Engineer: This site on the polymerase nucleotidyl transferase domain-containing protein is a hydrophobic helical surface bordered by both acids and bases. How does a minibinder cover the greasy middle while satisfying that charged rim?

The target is: MNETELRVLAGFFPATDDITIKELEQRSDYSYKRVYSSLKNLKRYVAVRSKKVGKTLTFSLVTESDLALLGFFYHSIKRRSEFAKSNRTVWKLLKEFSANDDIKCVILFGSYAKGDASDTSDVDVLCVADADTEIDAIARSLSHKYGIRINPVKVRSIKDIETDNRAFYEDMVEYGYVIKGLEYFYEQVYR

The starting binder is: SERYLRLLEILAAFLQGEVIEAGKAVIRSGSGADRADYDDLNDVYVAVREEIAEEEERLRRAQ

Computed backbone of the complex, before any changes:
Amino acid sequence: MNETELRVLAGFFPATDDITIKELEQRSDYSYKRVYSSLKNLKRYVAVRSKKVGKTLTFSLVTESDLALLGFFYHSIKRRSEFAKSNRTVWKLLKEFSANDDIKCVILFGSYAKGDASDTSDVDVLCVADADTEIDAIARSLSHKYGIRINPVKVRSIKDIETDNRAFYEDMVEYGYVIKGLEYFYEQVYR
Amino acid sequence: SERYLRLLEILAAFLQGEVIEAGKAVIRSGSGADRADYDDLNDVYVAVREEIAEEEERLRRAQ
Repeated sequence: MNETELRVLAGFFPATDDITIKELEQRSDYSYKRVYSSLKNLKRYVAVRSKKVGKTLTFSLVTESDLALLGFFYHSIKRRSEFAKSNRTVWKLLKEFSANDDIKCVILFGSYAKGDASDTSDVDVLCVADADTEIDAIARSLSHKYGIRINPVKVRSIKDIETDNRAFYEDMVEYGYVIKGLEYFYEQVYR
Repeated sequence: SERYLRLLEILAAFLQGEVIEAGKAVIRSGSGADRADYDDLNDVYVAVREEIAEEEERLRRAQ
């Protein structure tokens, strides 16, 4: 597998449904020819599968494939790296917040994730942790240190959100940045 | 997890190879476009290496 194939794999995310070559062109910023050639190889590697829906050829990830998971890691880490370049102080805050081993997964959502944050915007974070983890204390300490208000939301699992608040779940999957817990997030959302 | 670490190491190896090739392209062309491609790719590679280091530390603390 080469970088072109990895970037085509990454182009499936954050989609959870079948996608077209046209959509993959747009997401990977590669030509039809390069996307098609990459998909042929990815099918041979059993990382994607194809299906016709009417006249349209569509593709989906083989989510059990380690290659699909590598595509997710590349997608997520690349996005975080780009976010960090434009939001250095917020990025430092998020990494310090995520350093606590009692927090399984940290997802940035809200205005920062959507790219429409102002100087007064809260840093909205979803945290997967046990009920007795002192998230609010961590958030207060870091808010004082950085002069930026952190608004934590604690949940026991990501799947609970899909059940309890589907609109928020879909928004978080579409726009969110997974700061910590990439393997866990993938297992909850894509498998 | 050890699986997460193993997969990150595979990703880092792919990116390292691609960073080397992008670096050769910069040497050949000297172009701003090739420089930008190299920098973007190297930034992702460095980010993956940082994730590996963090996961190694987390696994060590869990012993």

Analyst: It uses two helices, the first mostly for hydrophobic contact and the second for most of the salt bridges. Every structure and binding verdict here comes from prediction, not measurement.

Engineer: What does R3H+I10W do? Binder R3 pairs with target D66 and E183 but sits near the target's R191, and I10 grazes target L70.

Analyst: It is predicted to bind better and becomes the working design. H3 hydrogen-bonds to D66, while W10 covers target M1 and L70. Less repulsion from R191 and more buried surface could both contribute.

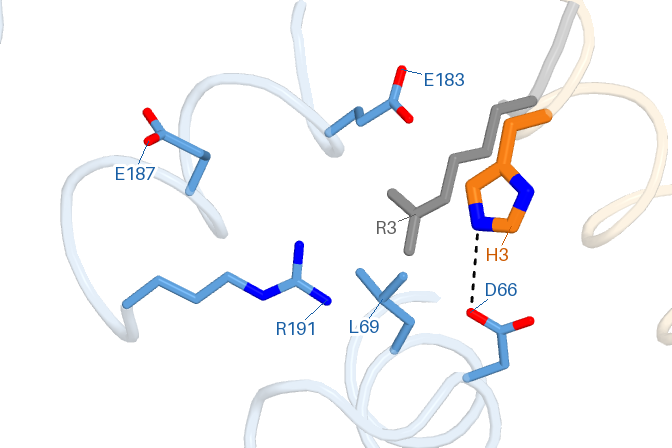
R3H near target D66, E183 and R191, with the old side chain gray, the new one orange and target residues blue. Here and below, any dashes link polar atoms that lie close in one sampled model; the discussion ignores those that don't recur across predictions.

Engineer: And adding E18K+V48Y? Binder E18 lies against the like-charged target E3, and V48 against target I77.

Analyst: That is predicted to impair binding greatly, so it is dropped. K18 gains a salt bridge to E3, and Y48 hydrogen-bonds to the target backbone at F73 and Y74. However, binder L15 and V44 lose Y74, suggesting that the tyrosine's bulk disturbs neighbouring packing.

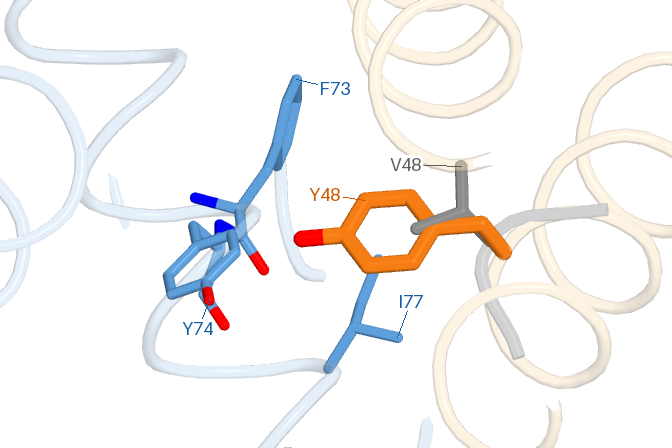
V48Y beside target F73, Y74 and I77.

Engineer: What about Y4E+L15M+E51R? Y4 rests on target F73, L182 and E183, L15 touches target Y74, and E51 pairs with target R80.

Analyst: Expect a much weaker binder, with no reliable placement to read contacts from. Losing an aromatic contact and facing E183 and R80 with like charges are plausible causes.

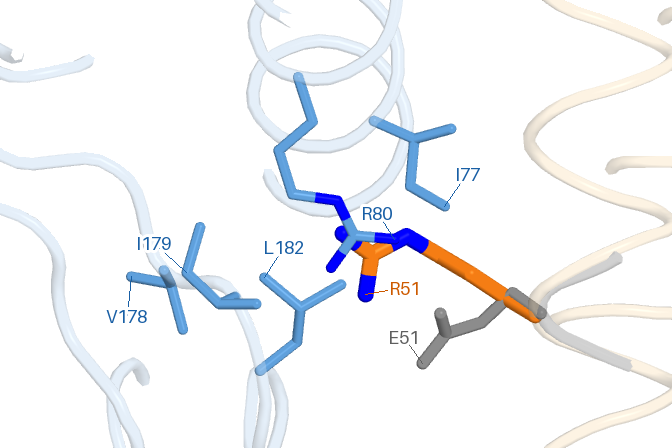
E51R overlaid on the working design's pose, near target I77, R80 and L182.

Engineer: How does L7Y+R61N fare? L7 nestles among target D66, L69 and F73, and R61 pairs with target D101.

Analyst: It is predicted to bind far worse. Y7 hydrogen-bonds to D66, binder H3 loses its own bond there, and N61 finds no lasting partner. Competition for D66 or the missing salt bridge may be responsible.

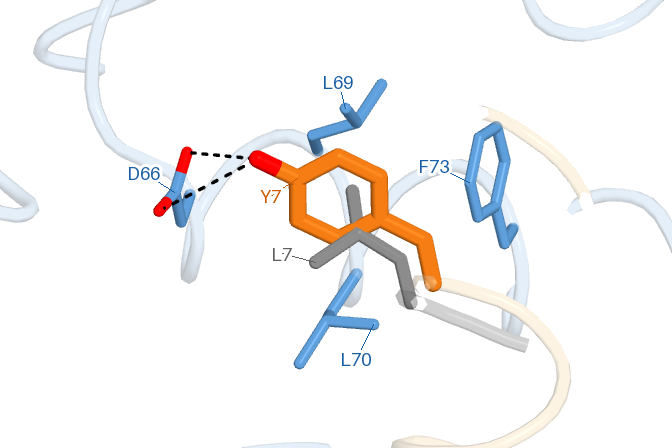
L7Y among target D66, L69, L70 and F73.

Engineer: F14Y+R61V changes that D101 partner again, along with F14, which lies over target N2, E3 and L6.

Analyst: The pair is predicted to impair binding. Y14 bonds to the backbone of E3, but V61 only brushes D101. The new hydrogen bond may not repay the lost charge pair.

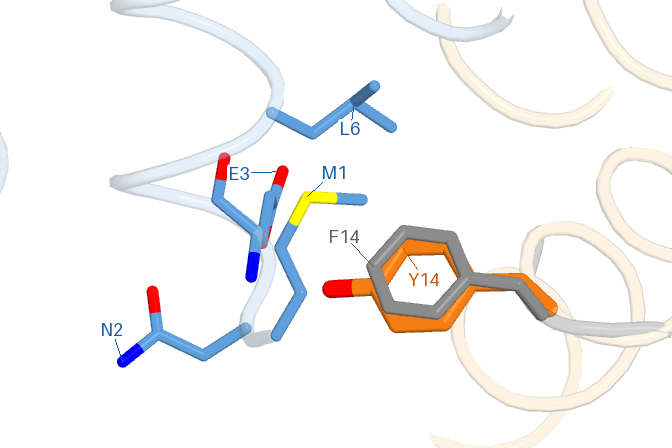
F14Y beside target M1, N2, E3 and L6.

Engineer: And L7Y+F14A, replacing the leucine by target D66 and the ring over target L6?

Analyst: This is expected to be a much weaker binder, even with its R61 intact. Y7 again takes D66 from binder H3, and A14 scarcely reaches the target. Suspicion of the tyrosine grows, though the alanine also removes contact.

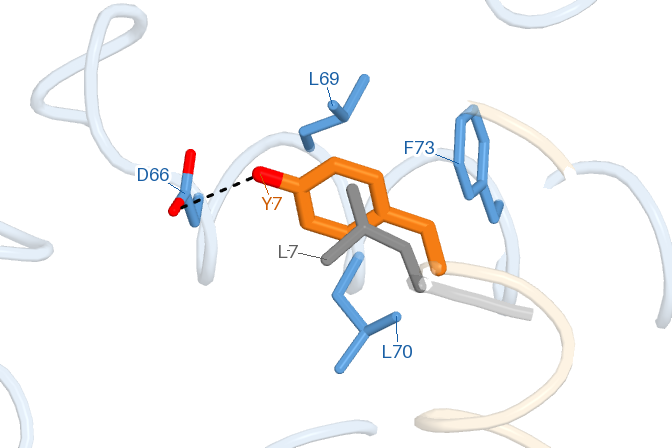
L7Y with target D66, L69, L70 and F73.

Engineer: On the second helix, what of V44P+A47L? V44 contacts target Y74 and K78, while A47 skims target I77 and S81.

Analyst: The design is predicted to bind worse. L47 reaches target R80, S81 and W91, but P44 trades Y74 for S81. Proline also lacks the backbone hydrogen that helices rely on, so it may distort this one.

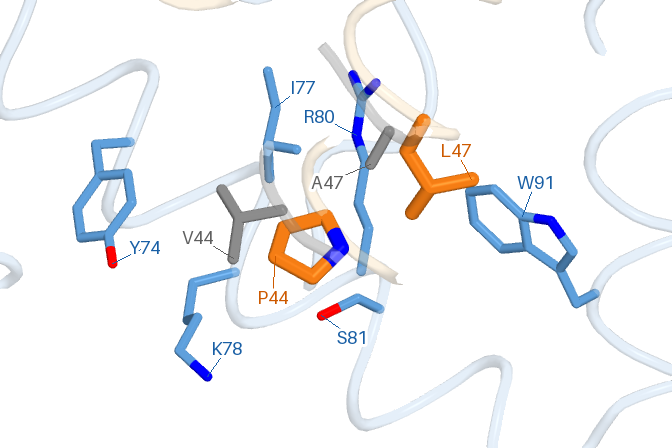
V44P+A47L near target Y74, K78, R80, S81 and W91.

Engineer: Y4L+E18R alters the ring on target F73, L182 and E183, plus the acid beside target E3. What follows?

Analyst: A weaker binder is expected. L4 keeps F73 and E183 but misses L182, and R18 touches E3 without forming a salt bridge. Leucine may cover this patch less fully than tyrosine.

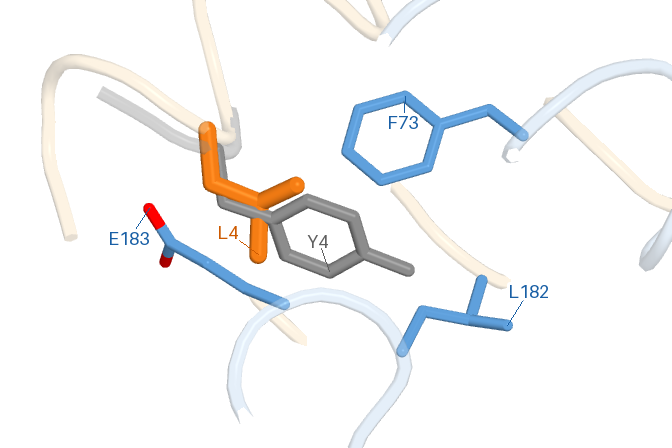
Y4L against target F73, L182 and E183.

Engineer: What about L7H+F14D+R58N? L7 sits by target D66 and F73, F14 covers the target's N-terminal end, and R58 hardly meets target D101 and K180.

Analyst: Binding is predicted to be far worse. D14 and N58 make only glancing contact. H7 bonds to D66 as binder H3 lets go, echoing the tyrosine and suggesting that polar groups at position 7 compete for that acid.

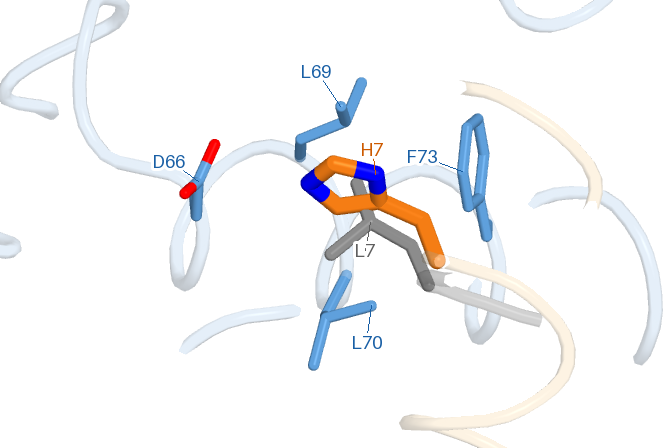
L7H among target D66, L69, L70 and F73.

Engineer: Consider L8M+L11I+A47W. The two leucines lightly touch the patch around target F73, and A47 skims target I77 and S81.

Analyst: These edits are predicted to impair binding severely. M8 and I11 both settle against F73, and W47 spreads over target R80, S81, A84 and W91, while binder V44 loses target Y74. The contacts, mostly gains, do not explain so large a drop.

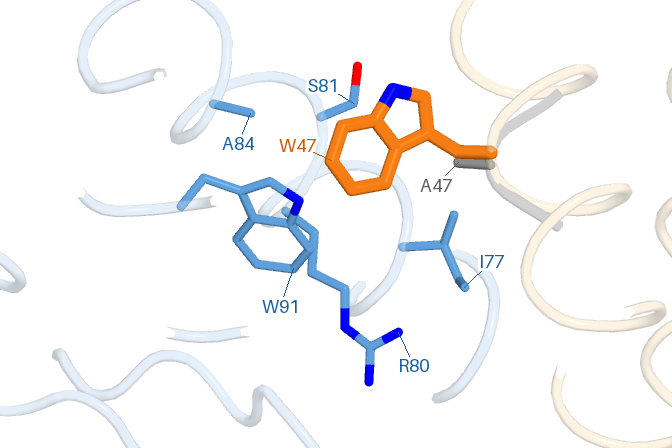
A47W near target R80, S81, A84 and W91.

Engineer: And L15I+E18D+L41F? L15 contacts target Y74, E18 adjoins target E3, and L41 grazes target E3 and R7.

Analyst: It is predicted to bind about equally well, so the working design still carries only R3H+I10W. I15 keeps Y74, D18 pairs with R7 while staying near E3, and F41 leans on R7. Binder W10 loses target M1, and the changes may simply balance.

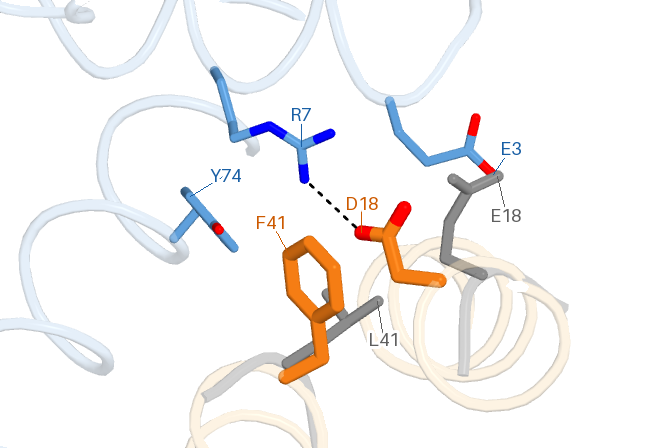
E18D+L41F near target E3, R7 and Y74.

Engineer: What happens with A47K+E54S+R58A? A47 and R58 make marginal contact, whereas E54 pairs with target K95.

Analyst: The result is expected to be a far weaker binder. It adopts a different pose, with K47 pairing with target E183 and neither S54 nor A58 engaged. Removing one salt bridge while offering another may draw the helix out of place.

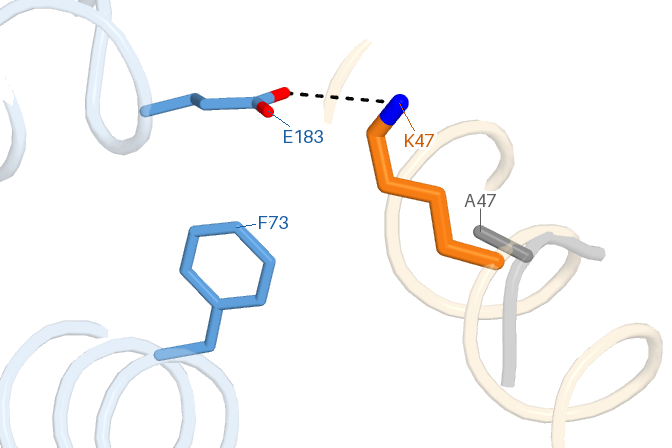
A47K near target F73 and E183, with the old binder overlaid on the new pose.

Engineer: How about L11I+L15E+L41Y? L11 loosely borders the target's hydrophobic patch, L15 meets target Y74, and L41 brushes target E3 and R7.

Analyst: It is predicted to bind much worse, and its position on the target is uncertain. Isoleucine at 15 appears tolerated in the earlier trial, so a charge beside Y74 is one suspect, though not an isolated one.

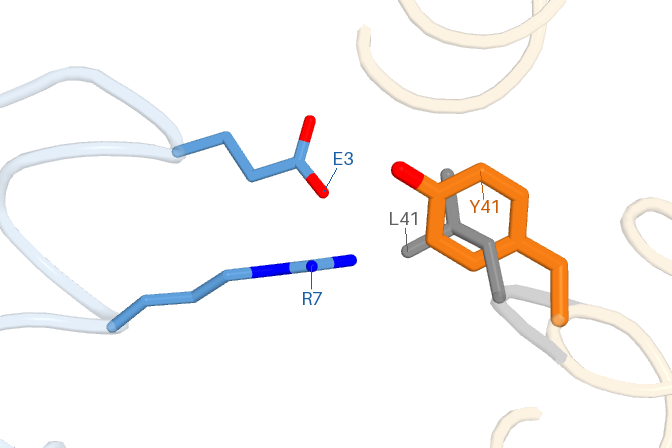
L41Y overlaid on the working design's pose, near target E3 and R7.

Engineer: And Y4H+L11S, changing the ring on target F73 and L182 and that same loosely placed L11?

Analyst: Together they are predicted to impair binding sharply, leaving no dependable pose. Both shrink a side chain facing the hydrophobic patch and make it more polar, which probably reduces the reward for burial.

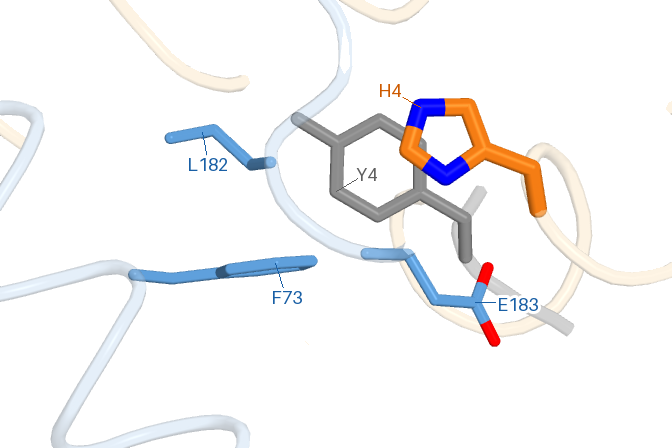
Y4H beside target F73, L182 and E183.

Engineer: What does H3K+R58E+R61M give? H3 bonds to target D66, R58 is scarcely engaged, and R61 pairs with target D101.

Analyst: A much weaker binder is expected. K3 forms a salt bridge with D66 but brings positive charge back near target R191. E58 has no stable partner, and M61 merely skims D101. Renewed repulsion and the lost D101 pairing could both matter.

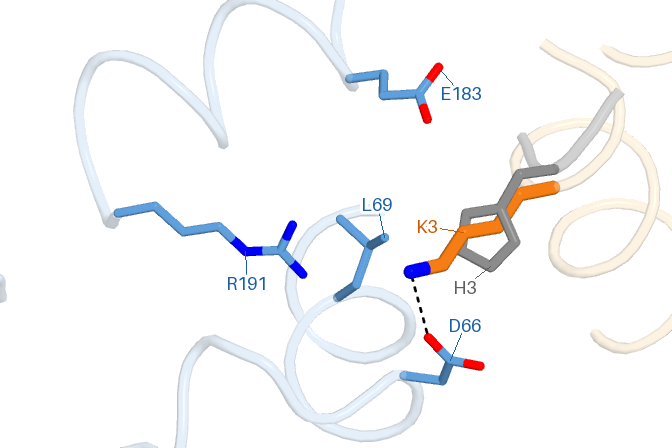
H3K near target D66, E183 and R191.

Engineer: What of L7R+R61N, replacing the leucine among target D66, L69 and F73 and the partner of target D101?

Analyst: It is predicted to bind far worse. Binder R7 pairs with D66, binder H3 loses its bond, and N61 sits idle. As with tyrosine and histidine, position 7 seems to gain D66 at its neighbour's expense.

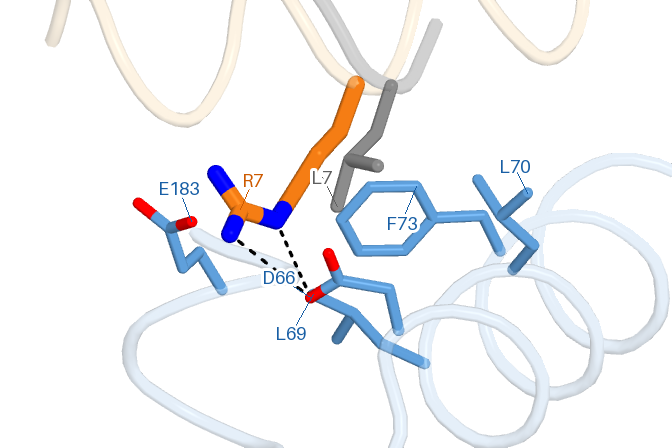
L7R among target D66, L69, L70 and F73.

Engineer: And F14D+Q16E+D37Y? F14 covers target N2, E3 and L6, while Q16 and D37 have no consistent target contact.

Analyst: This combination is predicted to improve binding and joins the working design. D14 hydrogen-bonds to the backbone of target M1, Y37 lies against target E3 and bonds to it, and E16 stays free. Binder E18's charge no longer crowds E3, and binder W10 and L11 gain hydrophobic contacts. The new polar bonds may seat the helices better, although no single edit can be credited. F14D also appears in the much poorer L7H+F14D+R58N trial, so its companions evidently matter.

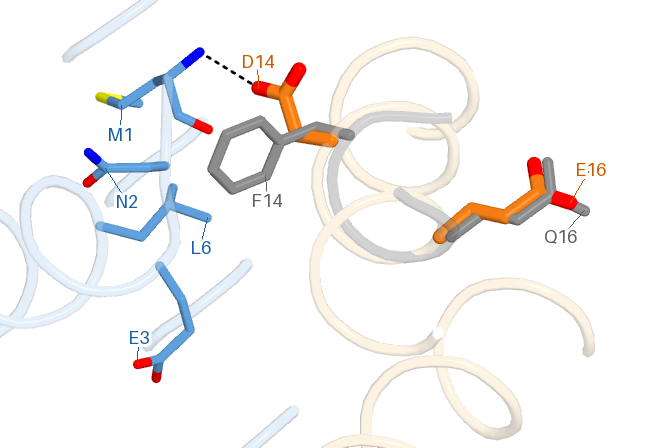
F14D+Q16E with target M1, N2, E3 and L6.

Engineer: Which design comes out best overall?

Analyst: The one carrying R3H+I10W+F14D+Q16E+D37Y, which is predicted to bind better than the start: SEHYLRLLEWLAADLEGEVIEAGKAVIRSGSGADRAYYDDLNDVYVAVREEIAEEEERLRRAQ

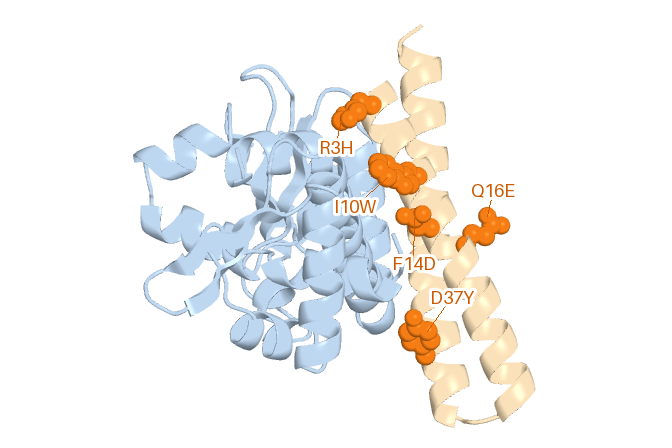
The final complex, with the target pale blue, the binder pale orange and side chains that differ from the start as orange spheres.

Engineer: So what does this target want from a binder?

Analyst: Since the edits come in groups, each preference is an inference. The predictions favor a hydrophobic face over target L67, L69, L70, F73, Y74 and I77, built from the binder's aromatic Y4 and W10 and aliphatic L7, L11, L15, V44 and V48.

At the rim, they favor binder H3 bonding to target D66 and E183, and binder D14 and Y37 bonding to target M1 and E3. Binder acids at 40, 43, 51 and 54 meet target K85, R80 and K95, and binder R61 pairs with target D101.

They disfavor polar replacements at binder positions 7, 11 and 15, smaller residues at 4, proline at 44, added bulk at 47 or 48, positive charge at 3 or 18, and giving up the second helix's salt bridges.